# Substitutions in a minibinder for ribosomal protein S16

The target is 40S ribosomal protein S16 from land plants (Embryophyta).

Target sequence: MAAVLTRPTPGTVQCFGRKKTAVAVAYCKPGRGLIKVNGAPIELIRPEMLRLKAFEPILLAGRSRFKDIDMRIRVRGGGKTSQIYSIRQAIAKSLVAYYQKYVDEAAKKEVKEIFGRYDRTLLVADPRRCEPKKFGGRGARARFQKSYR

Starting binder: DLKEEAKKIIKKLKYLIDLLKKAEEDSEYAEISYKIFKDHLKELKKLLKEFEEKSEEDKKEVKEMKKIAKELEKKIDKIYKEIKEKNQ

This is the structural model for those sequences.
Amino acid sequence: MAAVLTRPTPGTVQCFGRKKTAVAVAYCKPGRGLIKVNGAPIELIRPEMLRLKAFEPILLAGRSRFKDIDMRIRVRGGGKTSQIYSIRQAIAKSLVAYYQKYVDEAAKKEVKEIFGRYDRTLLVADPRRCEPKKFGGRGARARFQKSYR
Amino acid sequence: DLKEEAKKIIKKLKYLIDLLKKAEEDSEYAEISYKIFKDHLKELKKLLKEFEEKSEEDKKEVKEMKKIAKELEKKIDKIYKEIKEKNQ
Repeated sequence: MAAVLTRPTPGTVQCFGRKKTAVAVAYCKPGRGLIKVNGAPIELIRPEMLRLKAFEPILLAGRSRFKDIDMRIRVRGGGKTSQIYSIRQAIAKSLVAYYQKYVDEAAKKEVKEIFGRYDRTLLVADPRRCEPKKFGGRGARARFQKSYR
Repeated sequence: DLKEEAKKIIKKLKYLIDLLKKAEEDSEYAEISYKIFKDHLKELKKLLKEFEEKSEEDKKEVKEMKKIAKELEKKIDKIYKEIKEKNQ
């Protein structure tokens, strides 16, 4: 019963994505590639552009990396756009964490590099929600990435 | 900051072109990549307009970014058209 020196049997991983006040929690386990958000398949997200933004981590990493994983995502808070960005981050982080814990370090590094090259906010929380912003009238659109890094 | 955000979008556009090239056998992935590209391009155009209005000293750089965006759009349109024709 000592799992100290052995790789654990694939199980669950839990990661959080955040954008402004929106929080998404992703529960990842072995499966057949099903991704659900608040009980509904991710493919049912509307409008289409927000659905496609939520798909970005899947597009970047490829279907092969998600085909053996089921994800259940719960999202709360914020507006619809913020929720989608929190979901994006939760998906990306949970894939990296799953690979780190249950696959191998080389595969995890590859996935992490893919996400980081495209958009670093997939893996790192965006601190811009705490800054005073001229985009208060239109939100933080132009400040999706800020200098708090 | 507007300059840095525009550079990040241009980087995403270039990445999506490369991704589209790799997805030529998967027409659904190609279509998704293409649509995401167009959305980011629309965002870039809006950002460059705001950038140009706020910074007179950076007009030269804005022109260069607009030129790059046009070149990238032409490139992805050509590649996407070829992929759709090949998969029909």

All structures here, and all verdicts on whether binding rises, falls or holds, are computed rather than measured.

## Leu16→Met and Glu28→Val

How do these binder substitutions alter the interaction relative to the template, the best design so far (here, the starting binder)?

Result: The predicted interaction is greatly diminished.

In the template, Leu16 on helix 1 rests against the target's Tyr118, and Glu28 on helix 2 forms a salt bridge with its Arg63. Methionine is more flexible than leucine, and valine has no charge. The mutant cannot be placed reliably on the target, and either substitution could be responsible.

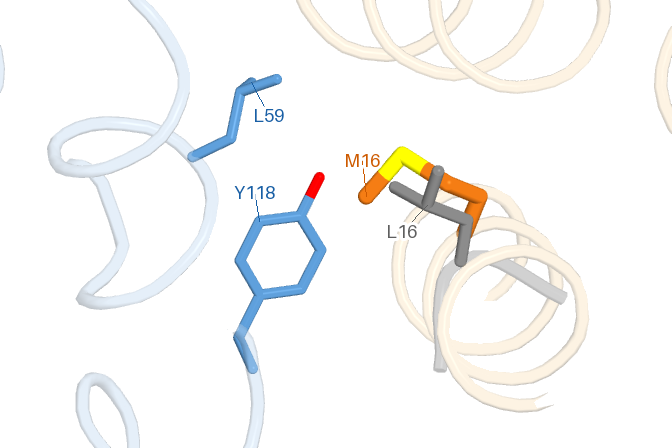
Leu16→Met near Leu59 and Tyr118, with the old side chain gray, the new one orange and target residues blue. The close-ups each come from a single predicted structure, whose polar contacts are dashed; a bond that most other predictions lack is treated as absent in the text.

## Leu16→Lys and Glu50→Ala

Would this mutant be preferred over the template?

Result: No, the template is predicted to bind far better.

Again no dependable binding arrangement emerges. Binder Glu50 only grazes target Phe135, so the likelier cause is putting a charge where leucine meets the ring of target Tyr118.

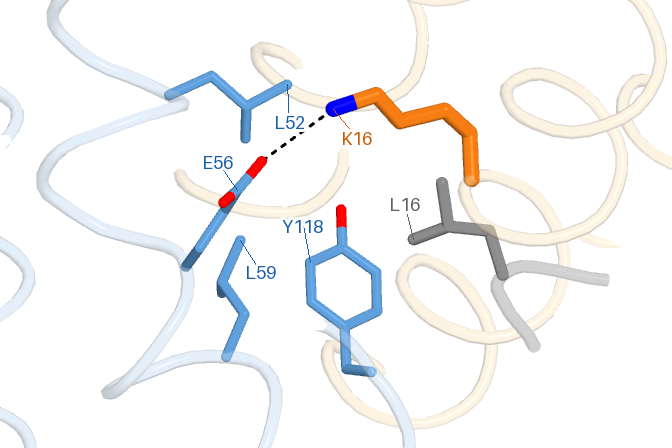
Leu16→Lys with target Leu52, Glu56, Leu59 and Tyr118.

## Lys8→Glu and Lys35→Glu

Imagine both charges reversed. How would affinity compare?

Result: Predicted affinity is much lower.

Binder Lys8 has no lasting contact, but Lys35 lies against target Leu52 and pairs with target Glu48. A glutamate there would face another negative charge, which may explain why the mutant's position becomes uncertain.

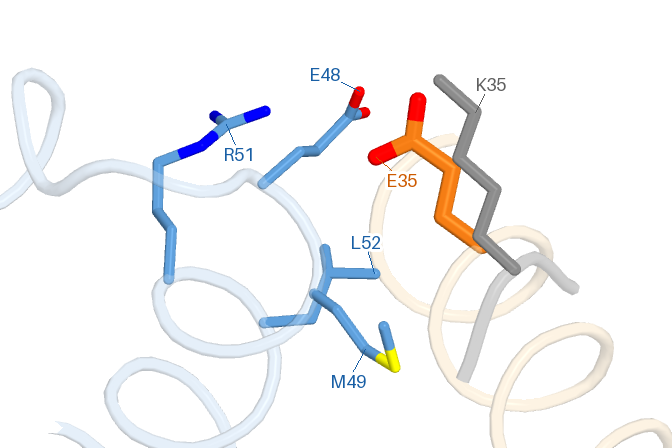
Lys35→Glu with target Glu48, Met49, Arg51 and Leu52.

## Leu16→Tyr and Glu43→Phe

Is binding up, down or flat?

Result: Sharply down, by prediction.

Binder Glu43 has no steady partner in this template, while Leu16 has target Tyr118. With both made aromatic, the model finds no convincing fit. Three different replacements of Leu16 now share this fate, suggesting a need for leucine's shape, though none is tested alone.

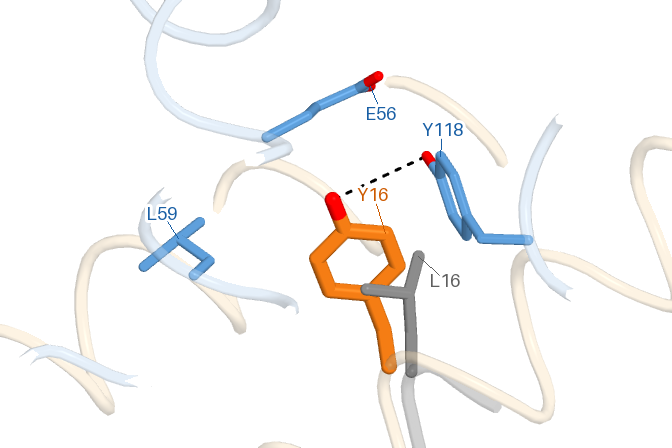
Leu16→Tyr with target Glu56, Leu59 and Tyr118.

## Tyr29→Gln and His40→Asn

Suppose these two are introduced into helix 2. What happens to binding?

Result: It is expected to weaken.

Binder Tyr29 covers target Leu59 and Arg63, whereas glutamine keeps only Leu59. His40 hydrogen-bonds to target Glu56 and Tyr118, whereas asparagine merely brushes Lys53 and Tyr118. Binder Asp26 also loses its salt bridge to Arg63, and Ile32 its contact with target Leu52, so the loosening is widespread.

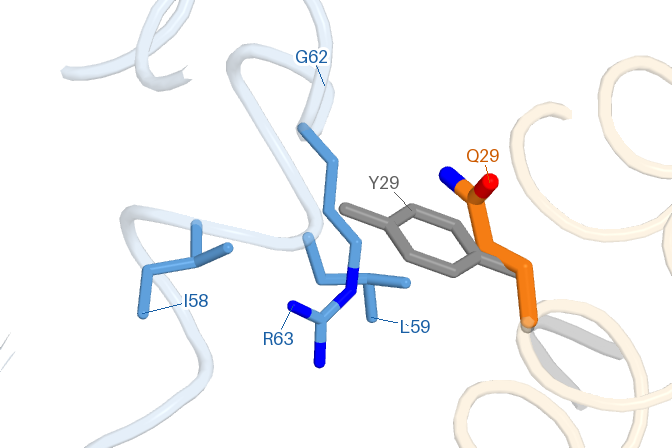
Tyr29→Gln with target Ile58, Leu59, Gly62 and Arg63.

## Leu19→Met and Ile36→Met

Do two methionines improve recognition of the target?

Result: No, predicted recognition is far worse.

Binder Leu19 sits against target Leu59, and Ile36 against target Leu52. The mutant has no reliable placement. Methionine is also hydrophobic, so shape or rigidity probably matters at one or both positions.

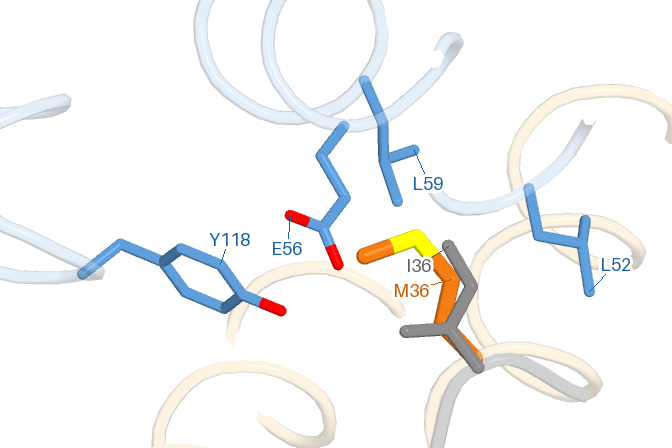
Ile36→Met with target Leu52, Glu56, Leu59 and Tyr118.

## Glu28→Lys and Lys54→Ala

How does this pair alter the interaction?

Result: The modelled interaction is diminished.

Binder Glu28's salt bridge to target Arg63 disappears, and the lysine finds no other partner. Position 54 stays off the interface. Placing a positive charge near the arginine is a plausible cause.

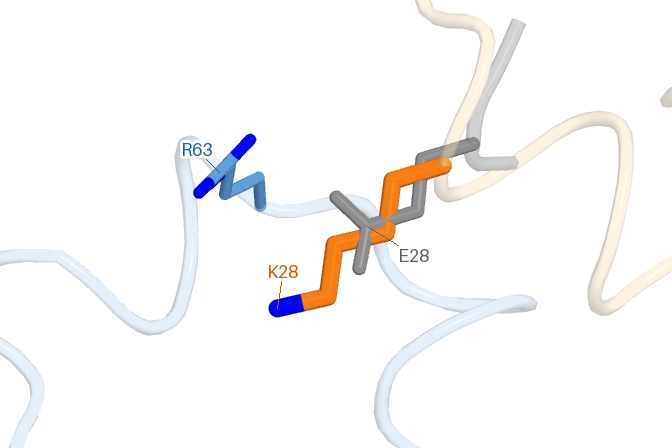
Glu28→Lys with target Arg63.

## Asp26→Glu and Glu50→Val

Would this mutant engage the target better than the template?

Result: No, the prediction favors the template.

Asp26, in a binder loop, forms a salt bridge with target Arg63. Glutamate keeps the charge but is one carbon longer, and hardly reaches the arginine's side. Valine at 50 also gives up a faint contact with target Phe135. Either loss may contribute.

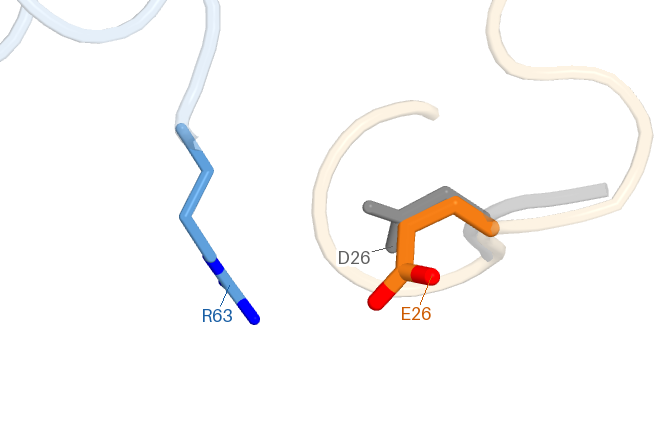
Asp26→Glu with target Arg63.

## Asp1→Phe and Lys54→Glu

Imagine a binder differing only by these two. How would its affinity compare?

Result: Computed affinity is lower.

Neither position contacts the target steadily, before or after. Binder Lys8 ends up near target Arg128, a pairing of like charges, but the contacts offer no firm explanation.

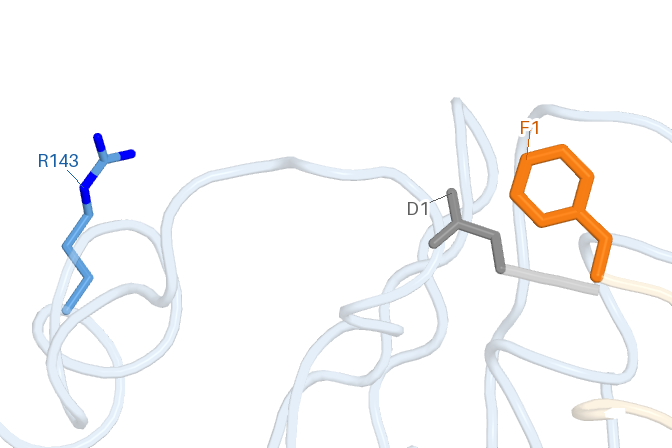
Asp1→Phe with target Arg143.

## Tyr15→Trp and Ile32→Asn

Up, down or flat?

Result: Predicted binding is far down.

Binder Tyr15 leans on target Leu60 and Tyr118, and Ile32 on target Leu52 and Leu59. The mutant's position cannot be established. Tryptophan may be too bulky, or asparagine too polar to sit between leucines.

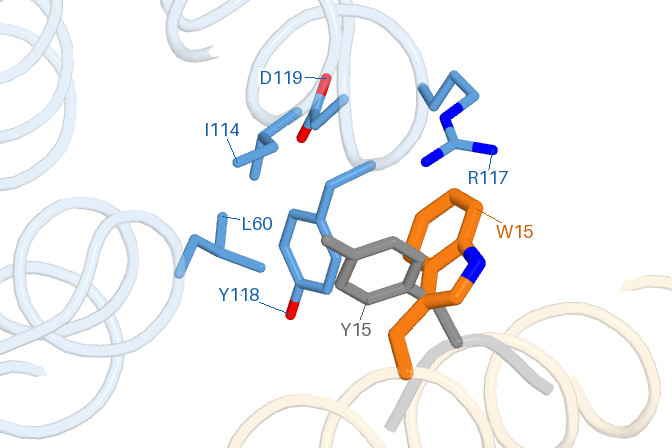
Tyr15→Trp with target Leu60, Ile114, Arg117, Tyr118 and Asp119.

## Tyr15→Ile and Glu61→Asp

Suppose the binder takes these two. What becomes of binding?

Result: It is predicted to improve.

Isoleucine at 15 keeps the contact with target Tyr118 and trades Leu60 for Arg117. Position 61, on helix 3, stays clear of the target. A compact aliphatic side chain may suit this spot better than a ring, though its effect is not isolated. This mutant becomes the template.

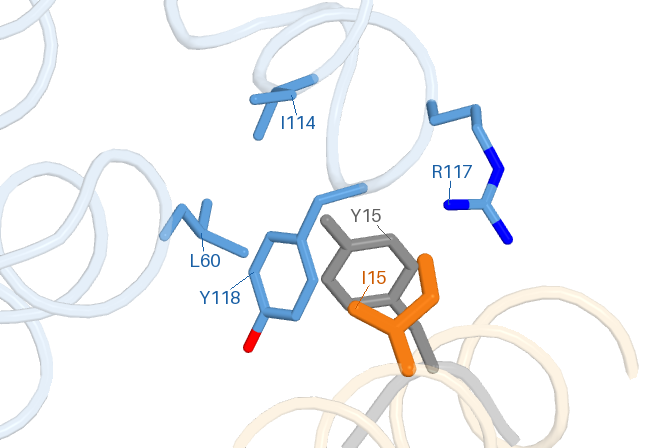
Tyr15→Ile with target Leu60, Ile114, Arg117 and Tyr118.

## Lys12→Arg and His40→Asn

Does this pair improve recognition?

Result: No, predicted recognition is about the same.

Like binder Lys12, arginine touches target Tyr118 and forms a salt bridge with Asp119, and it adds a hydrogen bond to the Tyr118 backbone. Asn40 replaces histidine's hydrogen bonds with weak contacts to target Lys53, Glu56 and Tyr118. Gain and loss may cancel, and the template stays.

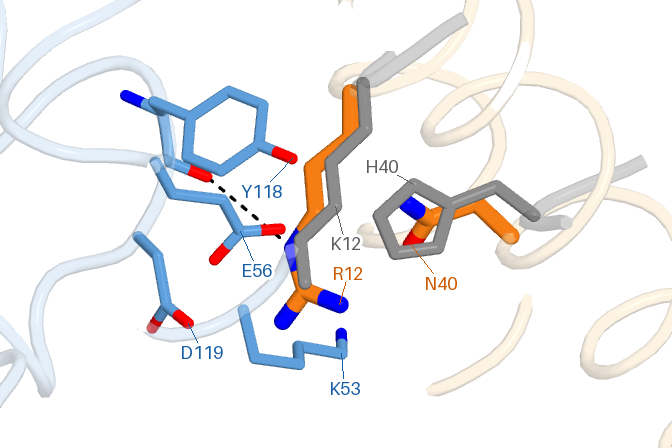
Lys12→Arg and His40→Asn with target Lys53, Glu56, Tyr118 and Asp119.

## Glu4→Arg and Ile32→Leu

How do these substitutions change the interaction?

Result: The predicted interaction is enhanced.

In the current template, binder Ile32 rests on target Phe55. Leucine spreads lighter contacts across Leu52, Phe55 and Leu59, while binder position 4 has no steady partner either way. These contacts do not clearly explain the gain. Both substitutions carry forward.

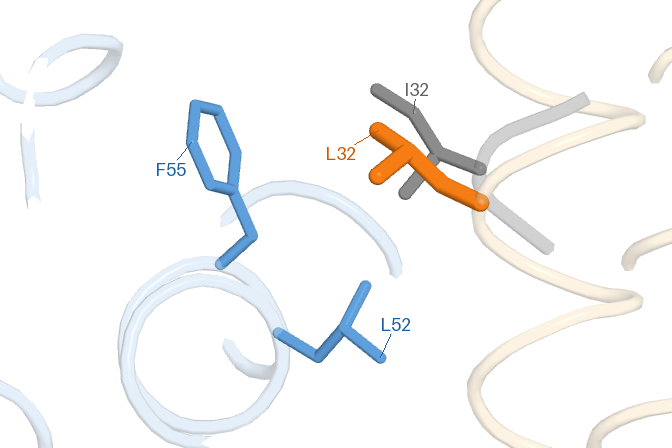
Ile32→Leu with target Leu52 and Phe55.

## Asp1→Gly and Asp39→Asn

Would this mutant be preferred?

Result: No, neither it nor the template is predicted to bind better.

Binder Asp39 gives up a salt bridge with target Lys53, and asparagine only skims target Met49 and Leu52. Position 1 remains uninvolved. The bridge appears dispensable, but the template is unchanged.

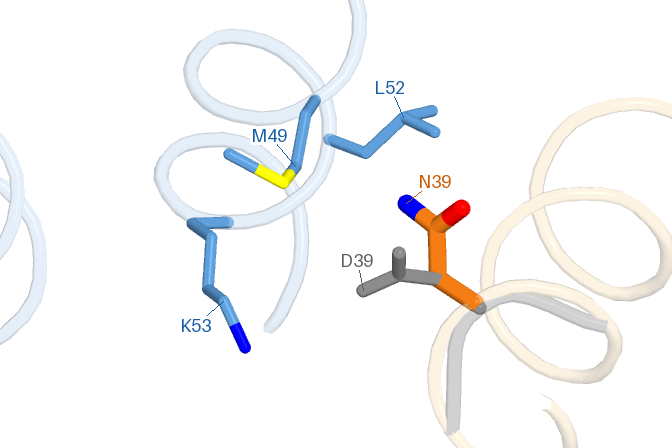
Asp39→Asn with target Met49, Leu52 and Lys53.

## Tyr29→His and Ser33→Gln

Imagine these two in helix 2. How would affinity compare?

Result: Modelled affinity is much lower.

Binder Tyr29 spans target Leu59, Gly62 and Arg63, but histidine retains only Leu59. Gln33 presses on that leucine, which serine only grazed, and binder Leu19 loses contact with it. Polar side chains may be crowding a hydrophobic spot.

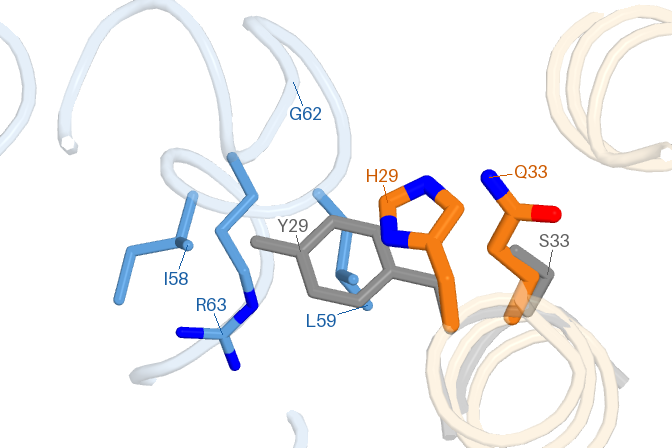
Tyr29→His and Ser33→Gln with target Ile58, Leu59, Gly62 and Arg63.

## Asp39→Asn and His40→Asn

With both asparagines, is binding up, down or flat?

Result: Up, according to the prediction.

Binder Asn39 gives up the bridge to target Lys53 but hydrogen-bonds to the Met49 backbone and nestles against Met49 and Leu52. Asn40 keeps histidine's hydrogen bonds to target Glu56 and Tyr118 and adds Lys53. Binder Leu32 and Ser33 settle onto target Leu59, although binder Lys12 approaches the like-charged Lys53.

Neither asparagine brought a gain with its earlier partners, so the two amides, each able to donate and accept hydrogen bonds, may work together. This mutant becomes the template.

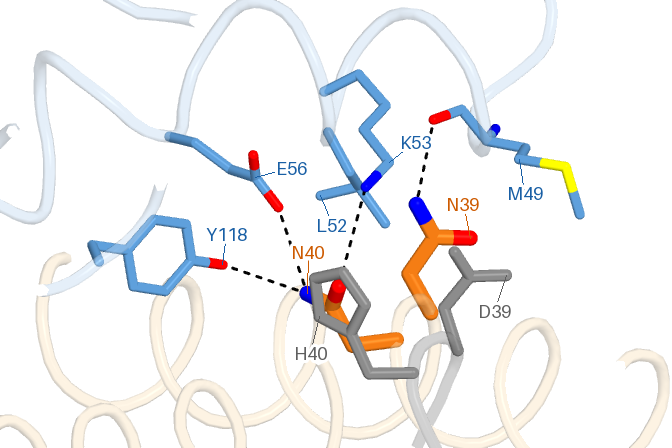
Asp39→Asn and His40→Asn with target Met49, Leu52, Lys53, Glu56 and Tyr118.

## Leu19→Phe and Tyr29→Ile

Suppose these two are introduced. What happens to binding?

Result: Little change is expected.

Binder Phe19 keeps leucine's contacts with target Leu59 and Leu60. Ile29 just brushes Leu59, losing tyrosine's broader coverage and its hydrogen bonds to the backbone of target Ile58 and Arg63. Binder Asp26 loses its salt bridge, while Lys11 gains a hydrogen bond to the target's Arg117 backbone. Position 29 may tolerate a hydrophobic replacement better than a polar one, or Phe19 may compensate. The template stays.

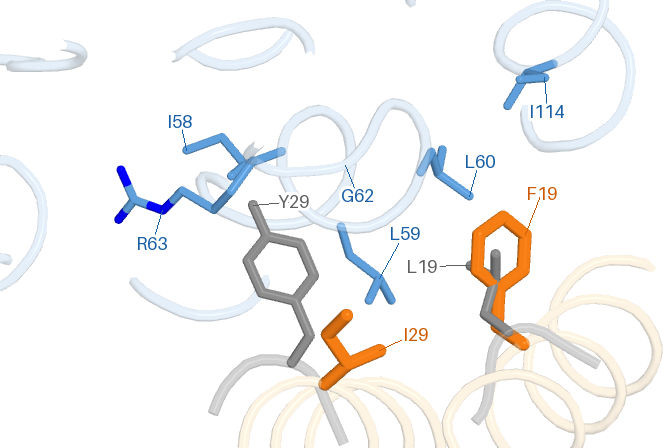
Leu19→Phe and Tyr29→Ile with target Ile58, Leu59, Leu60, Gly62 and Arg63.

## Lys12→Gln and Glu28→Tyr

Does removing these two charges improve recognition?

Result: No, computed recognition is essentially unaffected.

Binder Gln12 loses the bridge to target Asp119, but escapes the like charges of Lys53 and Arg88 and hydrogen-bonds to the Tyr118 backbone. Binder Lys8 takes over the bridge. Tyr28 swaps a salt bridge with target Arg63 for light contact with Phe55 and Arg63, and binder Ile36 leaves Phe55. Neither original charge seems essential, and the template is retained.

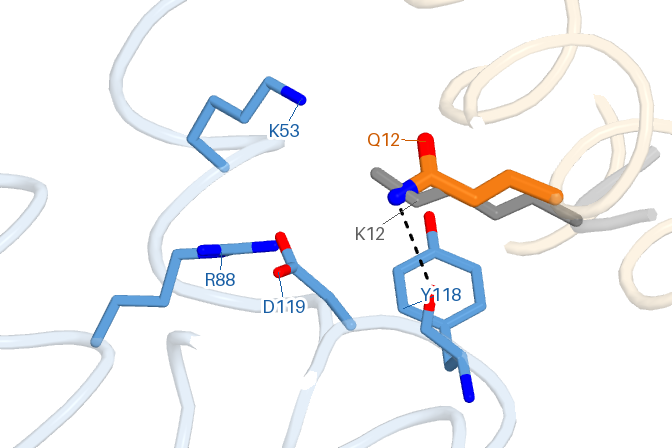
Lys12→Gln with target Lys53, Arg88, Tyr118 and Asp119.

## The final design

The best design carries Glu4→Arg, Tyr15→Ile, Ile32→Leu, Asp39→Asn, His40→Asn and Glu61→Asp. It is predicted to bind far better than the starting binder, with a confidently modelled interface.

Final binder: DLKREAKKIIKKLKILIDLLKKAEEDSEYAELSYKIFKNNLKELKKLLKEFEEKSEEDKKDVKEMKKIAKELEKKIDKIYKEIKEKNQ

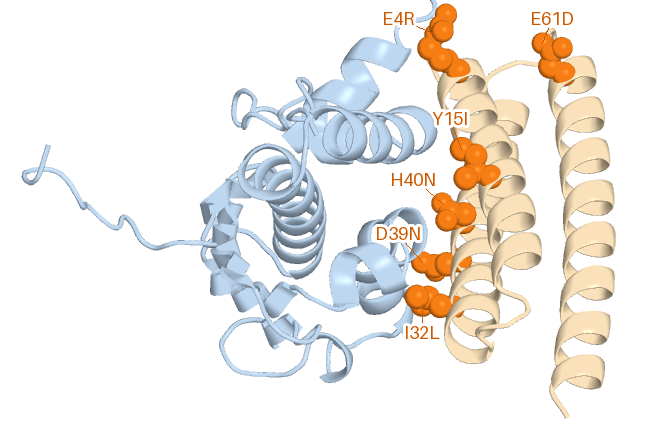
The final complex, with the target pale blue, the binder pale orange and side chains that differ from the start as orange spheres.

## What this target wants

The predictions favor hydrophobic coverage of the target's Leu52, Phe55, Leu59, Leu60 and Tyr118. The binder supplies it through Ile15, Leu16 and Leu19 on helix 1, and Tyr29, Leu32 and Ile36 on helix 2, with a small Ser33 alongside. Paired asparagines at 39 and 40 are favored for hydrogen bonding to target Met49, Lys53, Glu56 and Tyr118.

Around this core, complementary charges pair binder Lys12 with target Asp119, Asp26 and Glu28 with Arg63, Lys35 with Glu48, and Glu43 with Lys53. Some are negotiable, since neutral residues at 12 and 28 are tolerated together.

The predictions disfavor replacing Leu16, tryptophan at 15, methionines at 19 and 36, polar replacements at 29 and 32, a longer side chain at 26 or 33, and reversed charges at 28 or 35. Because every mutant carries two substitutions, each of these warnings is an inference from a pair.